# Minibinder design against a Saccharothrix DUF2267 protein

The target is a DUF2267 domain-containing protein from Saccharothrix.

Target sequence: MAEHRELVEAIGRRGDLDTDTATAALTAVIATLAHGLPVPSRDRLAAALPASLEEAALVPGRPEHRPPDAVMIELAQRLDTGTERARHLVDAVLAGLDDTAPGIAELLRAALSDVPTHLG

Starting binder sequence: MSELERAFEALYRILWRREGPSPVVERLRRAFYADPELSEDYFRSLAGYAARRFGEEEAREYLRRALEEARA

Co-folded model of the target and the binder:
Amino acid sequence: MAEHRELVEAIGRRGDLDTDTATAALTAVIATLAHGLPVPSRDRLAAALPASLEEAALVPGRPEHRPPDAVMIELAQRLDTGTERARHLVDAVLAGLDDTAPGIAELLRAALSDVPTHLG
Amino acid sequence: MSELERAFEALYRILWRREGPSPVVERLRRAFYADPELSEDYFRSLAGYAARRFGEEEAREYLRRALEEARA
């Protein structure tokens, strides 16, 4: 409620977004990125989020490791926009979370990273 | 019905009696049955939800009761 509102306001400031857009972006980014995480990591994400966003973090399904471009396409589809705007929205969400909940931003950035350890 | 499924359902009933319907709990229940190979993970997620919602002591008691019912 108030905590959720604070996250949305920070995101709106960082991305120059109205409240409705920031709200939709926050929810979509959490749900999309959590799907790429192992279930225990989704639990960690849920534990760090306001109760109103816990459901978005606890998406069902097998962890699906996807390249960042594929994640951006999915986000663009969820938000009914282009991939360049989807990237702007992700950047705004992460920047706003850095201001208000940096542990959450770190977890979400880990889900965006697609750097295989054995490729160096 | 497997022991893990009995434990999940017992914990589900305890939480339902405690707080009534919960969108998080219902989502985890659907996931538990949809992805059997992840069912142990989803049971742990349900226990984690209880701990976040009601505190670790209360949640541990609920988990203990659920596991006891599952073994009976």
């Amino acid at each position: 409620m108030a905590e959720h509102r604070e996250l949305v306001e920070a995101i709106g400031r960082r991305g120059d977004l109205d409240t409705d857009t920031a709200t939709a972006a926050l929810t979509a980014v959490i749900a999309t990125l959590a799907h790429g995480l192992p279930v225990p990591s989704r639990d960690r994400l849920a534990a760090a989020l306001p109760a109103s966003l816990e459901e978005a973090a606890l998406v069902p399904g097998r962890p699906e490791h996807r390249p960042p471009d594929a994640v951006m396409i999915e986000l663009a589809q969820r938000l009914d926009t282009g991939t360049e705007r989807a990237r702007h929205l992700v950047d705004a969400v992460l920047a706003g979370l850095d201001d208000t909940a940096p542990g959450i931003a770190e977890l979400l950035r880990a889900a965006l990273s697609d750097v295989p350890t054995h490729l160096g | 019905m497997s022991e893990l499924e009995r434990a999940f359902e017992a914990l589900y009933r305890i939480l339902w009696r405690r707080e009534g319907p919960s969108p998080v709990v219902e989502r985890l229940r659907r996931a538990f049955y949809a992805d059997p190979e992840l069912s142990e993970d989803y049971f742990r997620s349900l226990a984690g939800y209880a701990a976040r919602r009601f505190g670790e002591e209360e949640a541990r008691e609920y988990l203990r009761r659920a596991l006891e019912e599952a073994r009976a």

All structures and binding outcomes here are model predictions, not measurements.

1. The first variant swaps binder arginine 27 to valine and aspartate 35 to leucine. Arg27, in helix 2, lies against target Glu55 and Pro60, forming both a salt bridge and a backbone hydrogen bond with Glu55, while Asp35, in a loop, grazes target Gly61. The pair is a large predicted loss, so the starting design remains the baseline. No reliable binding pose emerges. Losing the Glu55 contacts may matter, but either swap could be responsible.

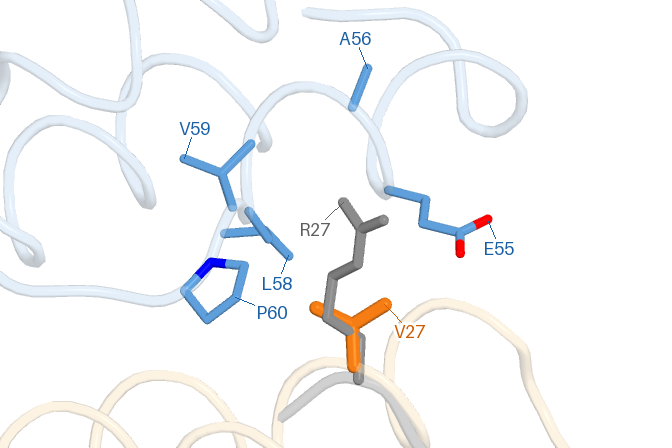
Arginine 27 to valine, overlaid on the baseline pose near target Glu55, Leu58 and Pro60, with the old side chain gray, the new one orange and target residues blue. These views use one predicted model apiece and draw its polar contacts as dashes; only those that persist from model to model count as bonds in the text.

2. Binder glutamate 37 to tyrosine replaces a helix 3 residue that forms a salt bridge with target Arg62. The swap is predicted to diminish binding and is dropped. The binder's placement becomes uncertain, plausibly because a neutral ring cannot supply the negative charge that pairs with Arg62.

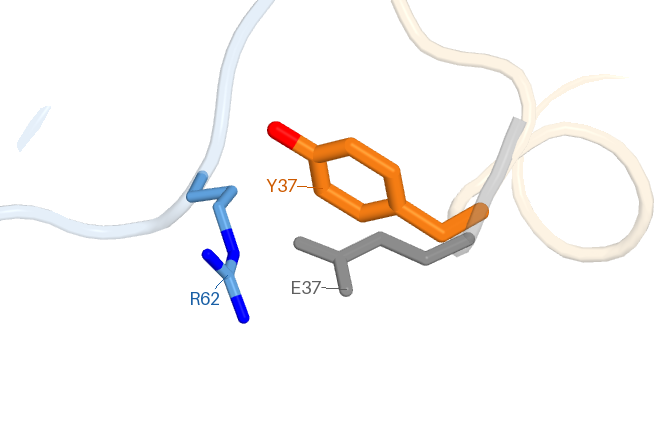
Glutamate 37 to tyrosine, beside target Arg62.

3. Binder arginine 27 to tyrosine alters the side chain that bonds to target Glu55 and rests on Pro60. This variant is a much poorer predicted binder, and the baseline stands. It has no dependable pose to inspect, but a broad, rigid ring may fit badly where a slender, flexible chain lay.

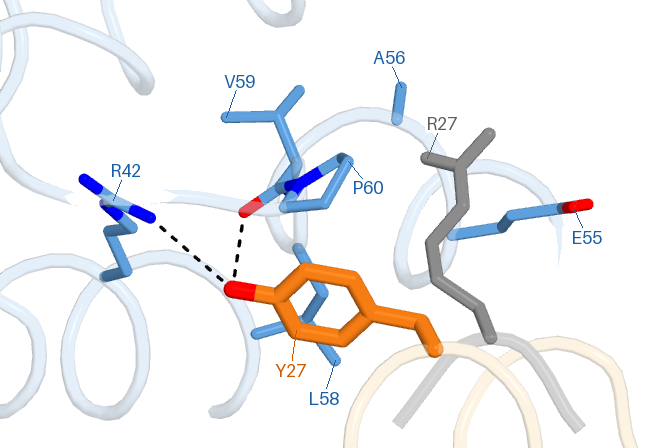
Arginine 27 to tyrosine, with target Arg42, Glu55, Leu58 and Pro60.

4. Binder tyrosine 42 to phenylalanine removes a hydroxyl in helix 3. Tyr42 sits against target Val39 and hydrogen-bonds to the backbone of Gly61. The swap is predicted to be beneficial and enters the baseline. Phe42 keeps the Val39 contact and adds target Pro60. Elsewhere, binder Leu28 meets target Leu58, binder Leu38 meets target Gly61, and binder Asp35 gains a salt bridge with target Arg62. A wholly nonpolar ring probably settles better on this hydrophobic patch, outweighing the lost hydrogen bond.

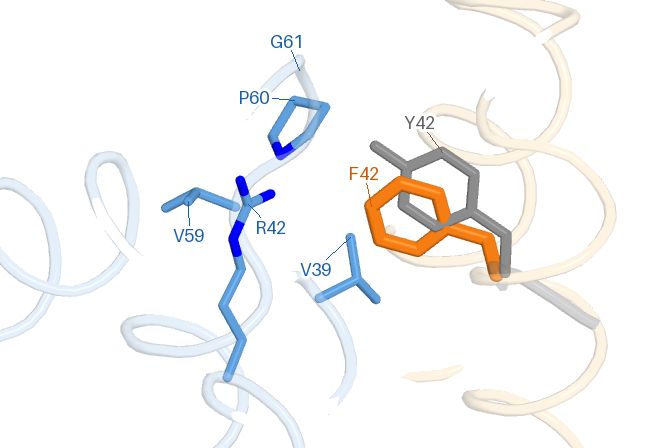
Tyrosine 42 to phenylalanine, with target Val39, Pro60 and Gly61.

5. Binder valine 24 to alanine shortens a helix 2 side chain that leans on target Glu54 and Glu55. The result is a large predicted loss, so Val24 stays. The model cannot place the variant with confidence. Valine's two extra carbons may provide needed packing against the glutamates' nonpolar stems.

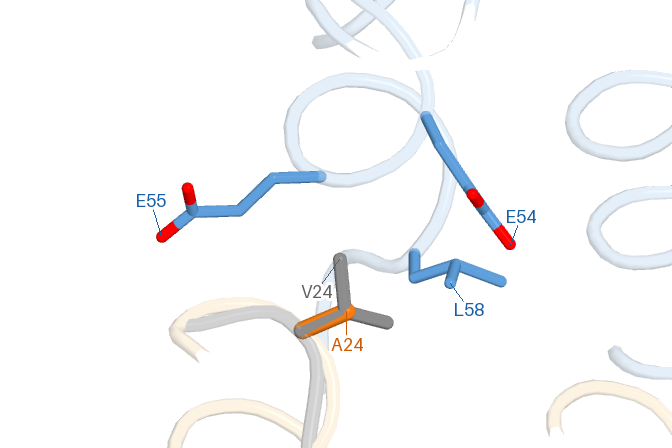
Valine 24 to alanine, overlaid on the baseline pose near target Glu54, Glu55 and Leu58.

6. Next is binder arginine 52 to glutamine, in helix 3. Arg52 touches target Ala47 and forms a salt bridge with Glu54. The swap is predicted to be strongly deleterious and is discarded. No clear pose results, likely because the shorter, neutral glutamine cannot replace the charge pair at this end of the interface.

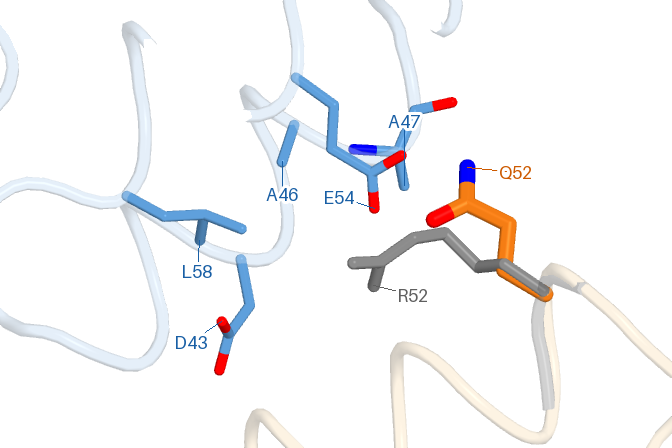
Arginine 52 to glutamine, overlaid on the baseline pose near target Ala46, Ala47 and Glu54.

7. Binder arginine 53 to leucine changes a helix 3 residue with no lasting target contact. It is predicted to diminish binding sharply, and Arg53 is retained. The variant lacks a trustworthy pose, and the contacts do not explain why.

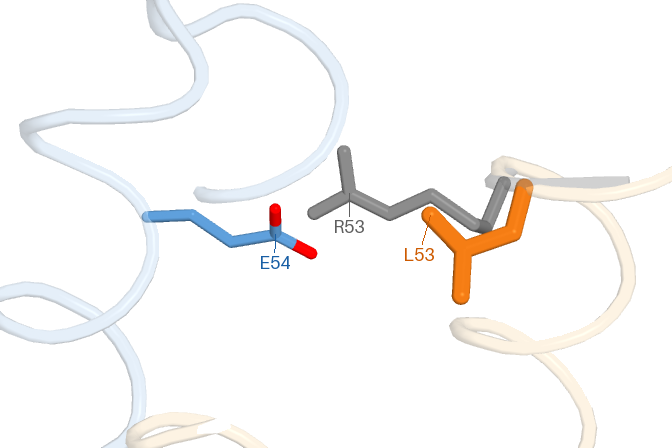
Arginine 53 to leucine, overlaid on the baseline pose near target Glu54.

8. Binder glycine 48 to asparagine adds a side chain at a helix 3 position that makes no consistent contact with the target. This is a predicted gain, and the variant becomes the baseline. Asn48 hydrogen-bonds to target Asp43. Its amide, a good donor to a carboxylate, probably spans a gap that glycine leaves open.

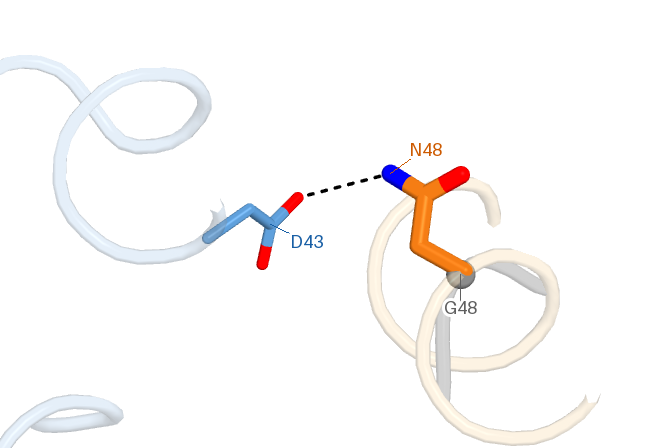
Glycine 48 to asparagine, beside target Asp43.

9. Two swaps in binder helix 3 come together: glutamate 37 to lysine and tyrosine 49 to serine. Glu37 pairs with target Arg62, and Tyr49 only brushes target Glu54. The combination is predicted to be very harmful, and neither swap is kept. The pose is unresolved. Lysine may repel Arg62, though removing the tyrosine ring could also contribute.

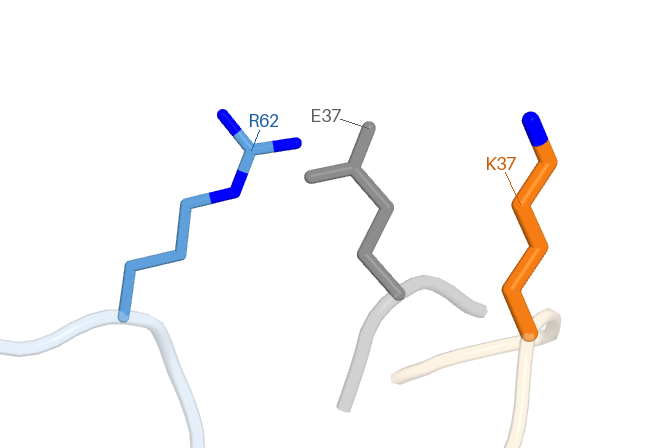
Glutamate 37 to lysine, overlaid on the baseline pose near target Arg62.

10. Binder leucine 28 to phenylalanine enlarges a helix 2 side chain that rests on target Leu58. A large predicted loss follows, leaving the baseline unchanged. The model finds no convincing pose. Both residues are hydrophobic, so the likely problem is the ring's size or shape.

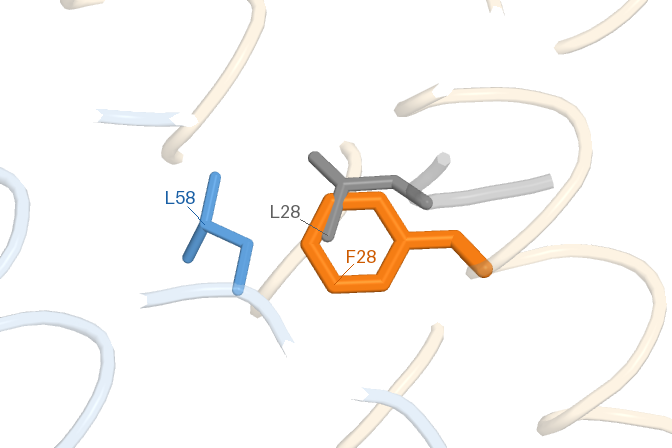
Leucine 28 to phenylalanine, beside target Leu58.

11. This variant combines binder phenylalanine 42 to leucine with tyrosine 49 to tryptophan. Phe42 covers target Val39 and Pro60, while Tyr49 has a glancing contact with target Glu54. It is a far poorer predicted binder and is set aside. Its position on the target is uncertain. Leucine may cover the patch less fully, or tryptophan may crowd its surroundings, but the effects cannot be separated.

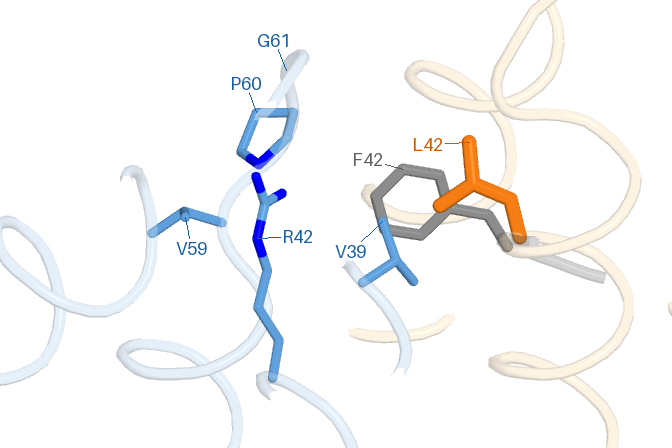
Phenylalanine 42 to leucine, with target Val39, Pro60 and Gly61.

12. Binder arginine 27 to glutamine is paired with arginine 44 to asparagine. In the baseline, Arg27 lies along target Glu55 and Leu58, with its salt bridge and backbone hydrogen bond to Glu55. Binder Arg44, in helix 3, has no persistent target contact. Together the swaps are predicted to boost binding, and both join the baseline. Gln27 keeps the packing without the polar bonds, binder Arg30 takes over the Glu55 salt bridge, and Asn44 gains no steady contact. Position 27 may therefore need a flexible, unbranched stem more than a charge, although neither swap can be credited alone.

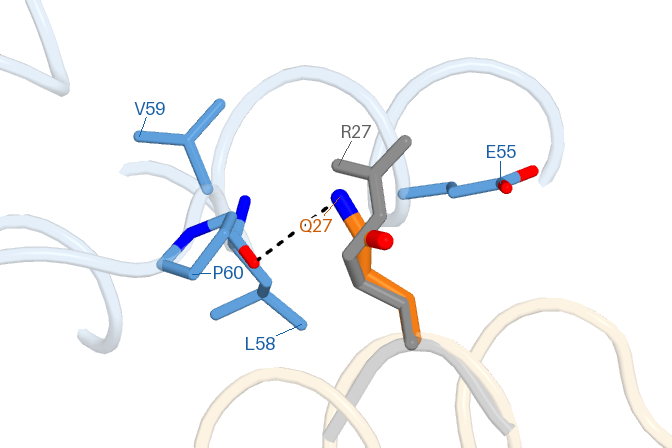
Arginine 27 to glutamine, with target Glu55, Leu58 and Pro60.

13. Binder leucine 4 to isoleucine accompanies aspartate 35 to alanine. Leu4, in helix 1, has no regular target contact, and Asp35 forms a salt bridge with target Arg62. The pair is predicted to be highly deleterious and is not carried forward. The binder shifts, with Ala35 just grazing target Arg44 and Ile4 still making no steady contact. Binder Arg30 loses target Glu55, and binder Leu38 loses target Gly61. The Asp35 bridge may help hold the binder in register, though an effect of Ile4 on the fold cannot be excluded.

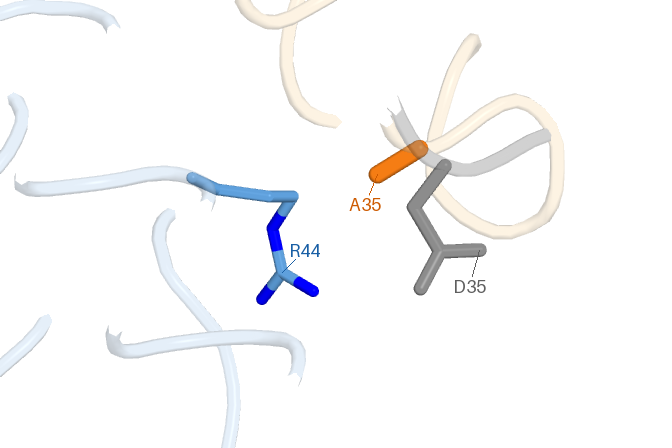
Aspartate 35 to alanine near target Arg44, with the baseline binder overlaid on the variant's pose.

14. Binder leucine 38 to tyrosine and aspartate 41 to phenylalanine put two rings on helix 3. Leu38 lies against target Gly61 and Arg62, and Asp41 against target Val39. The predicted loss is large, so the baseline holds. No pose is well supported, perhaps because one or both rings are too bulky for these contacts.

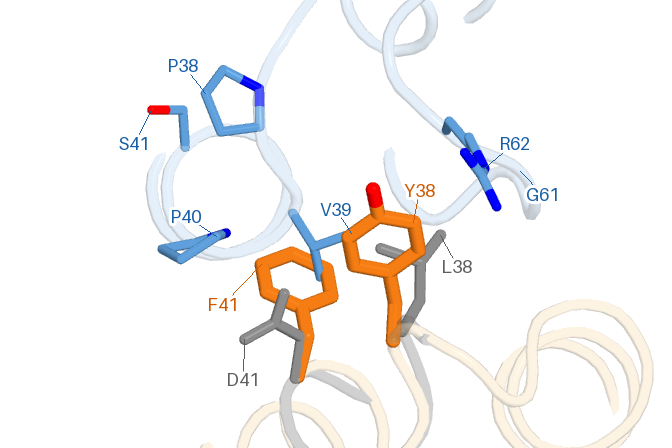
Leucine 38 to tyrosine and aspartate 41 to phenylalanine, overlaid on the baseline pose near target Val39, Gly61 and Arg62.

15. Binder glutamate 37 to aspartate shortens a salt-bridge partner of target Arg62 by one carbon. The swap is predicted to be roughly neutral, and the baseline keeps Glu37. Asp37 makes the same bridge, which suggests, alongside the tyrosine and lysine variants, that charge matters more here than exact length.

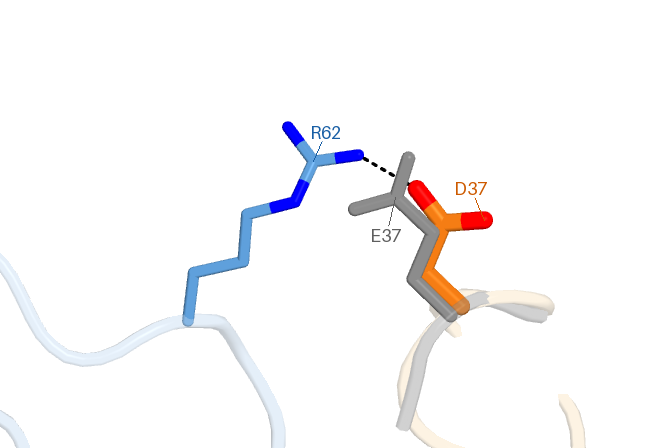
Glutamate 37 to aspartate, beside target Arg62.

16. Binder glutamate 19 to glutamine removes a charge from a helix 1 position without a stable target contact. It is predicted to be harmless but brings no clear gain, so Glu19 stays. Gln19 does not engage the target either, which probably explains why little changes.

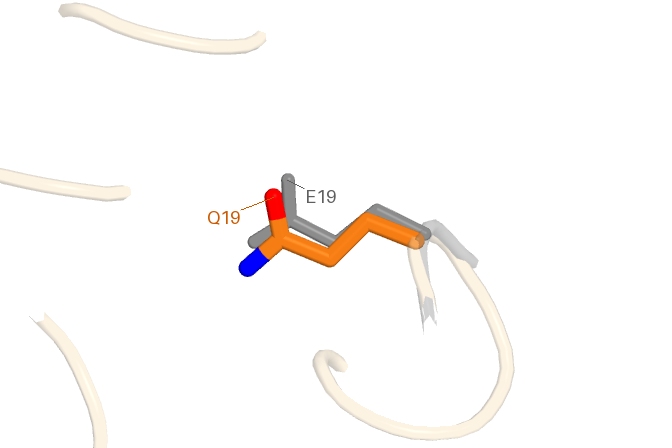
Glutamate 19 to glutamine, with no target residue near enough to draw.

17. Binder aspartate 41 to isoleucine makes a residue that touches target Val39 hydrophobic. The swap is predicted to diminish binding greatly and is dropped. The binder adopts a different pose, with Ile41 against target His65 and Ala110. The added nonpolar surface may favor a competing arrangement, so a hydrophobic neighbor such as Val39 does not always call for a hydrophobic partner.

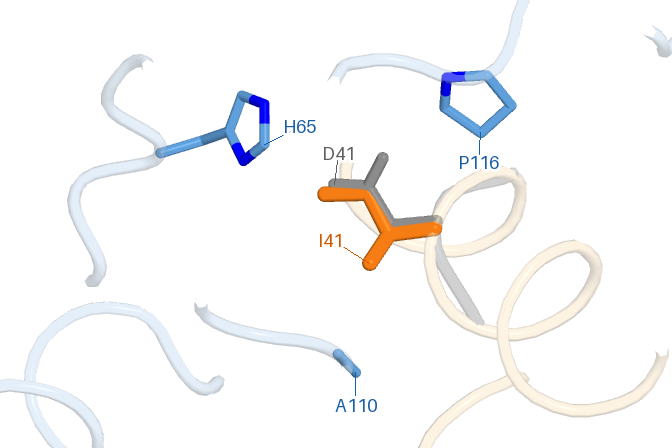
Aspartate 41 to isoleucine near target His65, Ala110 and Pro116, with the baseline binder overlaid on the variant's pose.

The best design is variant 12, a far better predicted binder than the start, with a confidently modelled interface. It carries arginine 27 to glutamine, tyrosine 42 to phenylalanine, arginine 44 to asparagine and glycine 48 to asparagine.

Final binder sequence: MSELERAFEALYRILWRREGPSPVVEQLRRAFYADPELSEDFFNSLANYAARRFGEEEAREYLRRALEEARA

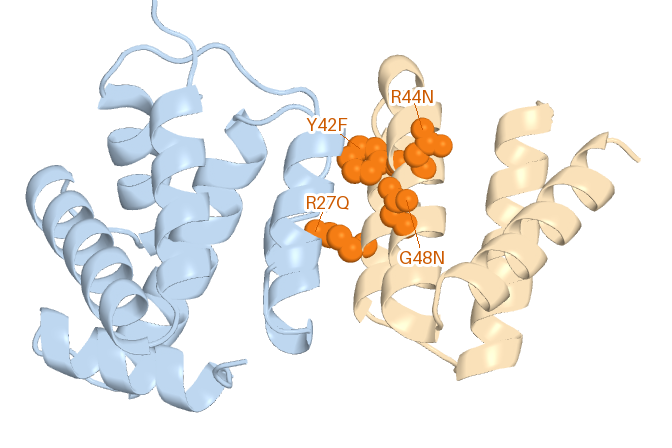
The final complex, with the target pale blue, the binder pale orange and side chains that differ from the start as orange spheres.

Against this target, the predictions favor closely fitted packing from binder helices 2 and 3. A nonpolar aromatic ring at binder position 42 covers target Val39 and Pro60, with binder Ala31 also on Pro60. Medium aliphatic side chains at binder positions 24, 28 and 38 meet target Glu55, Leu58 and the Gly61–Arg62 stretch, respectively. A flexible residue such as glutamine at binder position 27 lies along target Glu55 and Leu58.

Around that packing, the predictions favor complementary polar groups on the binder: acids at 35 and 37 for target Arg62, arginines at 30 and 52 for target Glu55 and Glu54, and a hydrogen-bond donor at 48 for target Asp43. They disfavor aromatic rings at binder positions 27 and 28, a smaller side chain at 24, loss of charge at 37 or 52, a hydrophobic replacement for Asp41 and, for reasons the contacts do not reveal, leucine in place of Arg53.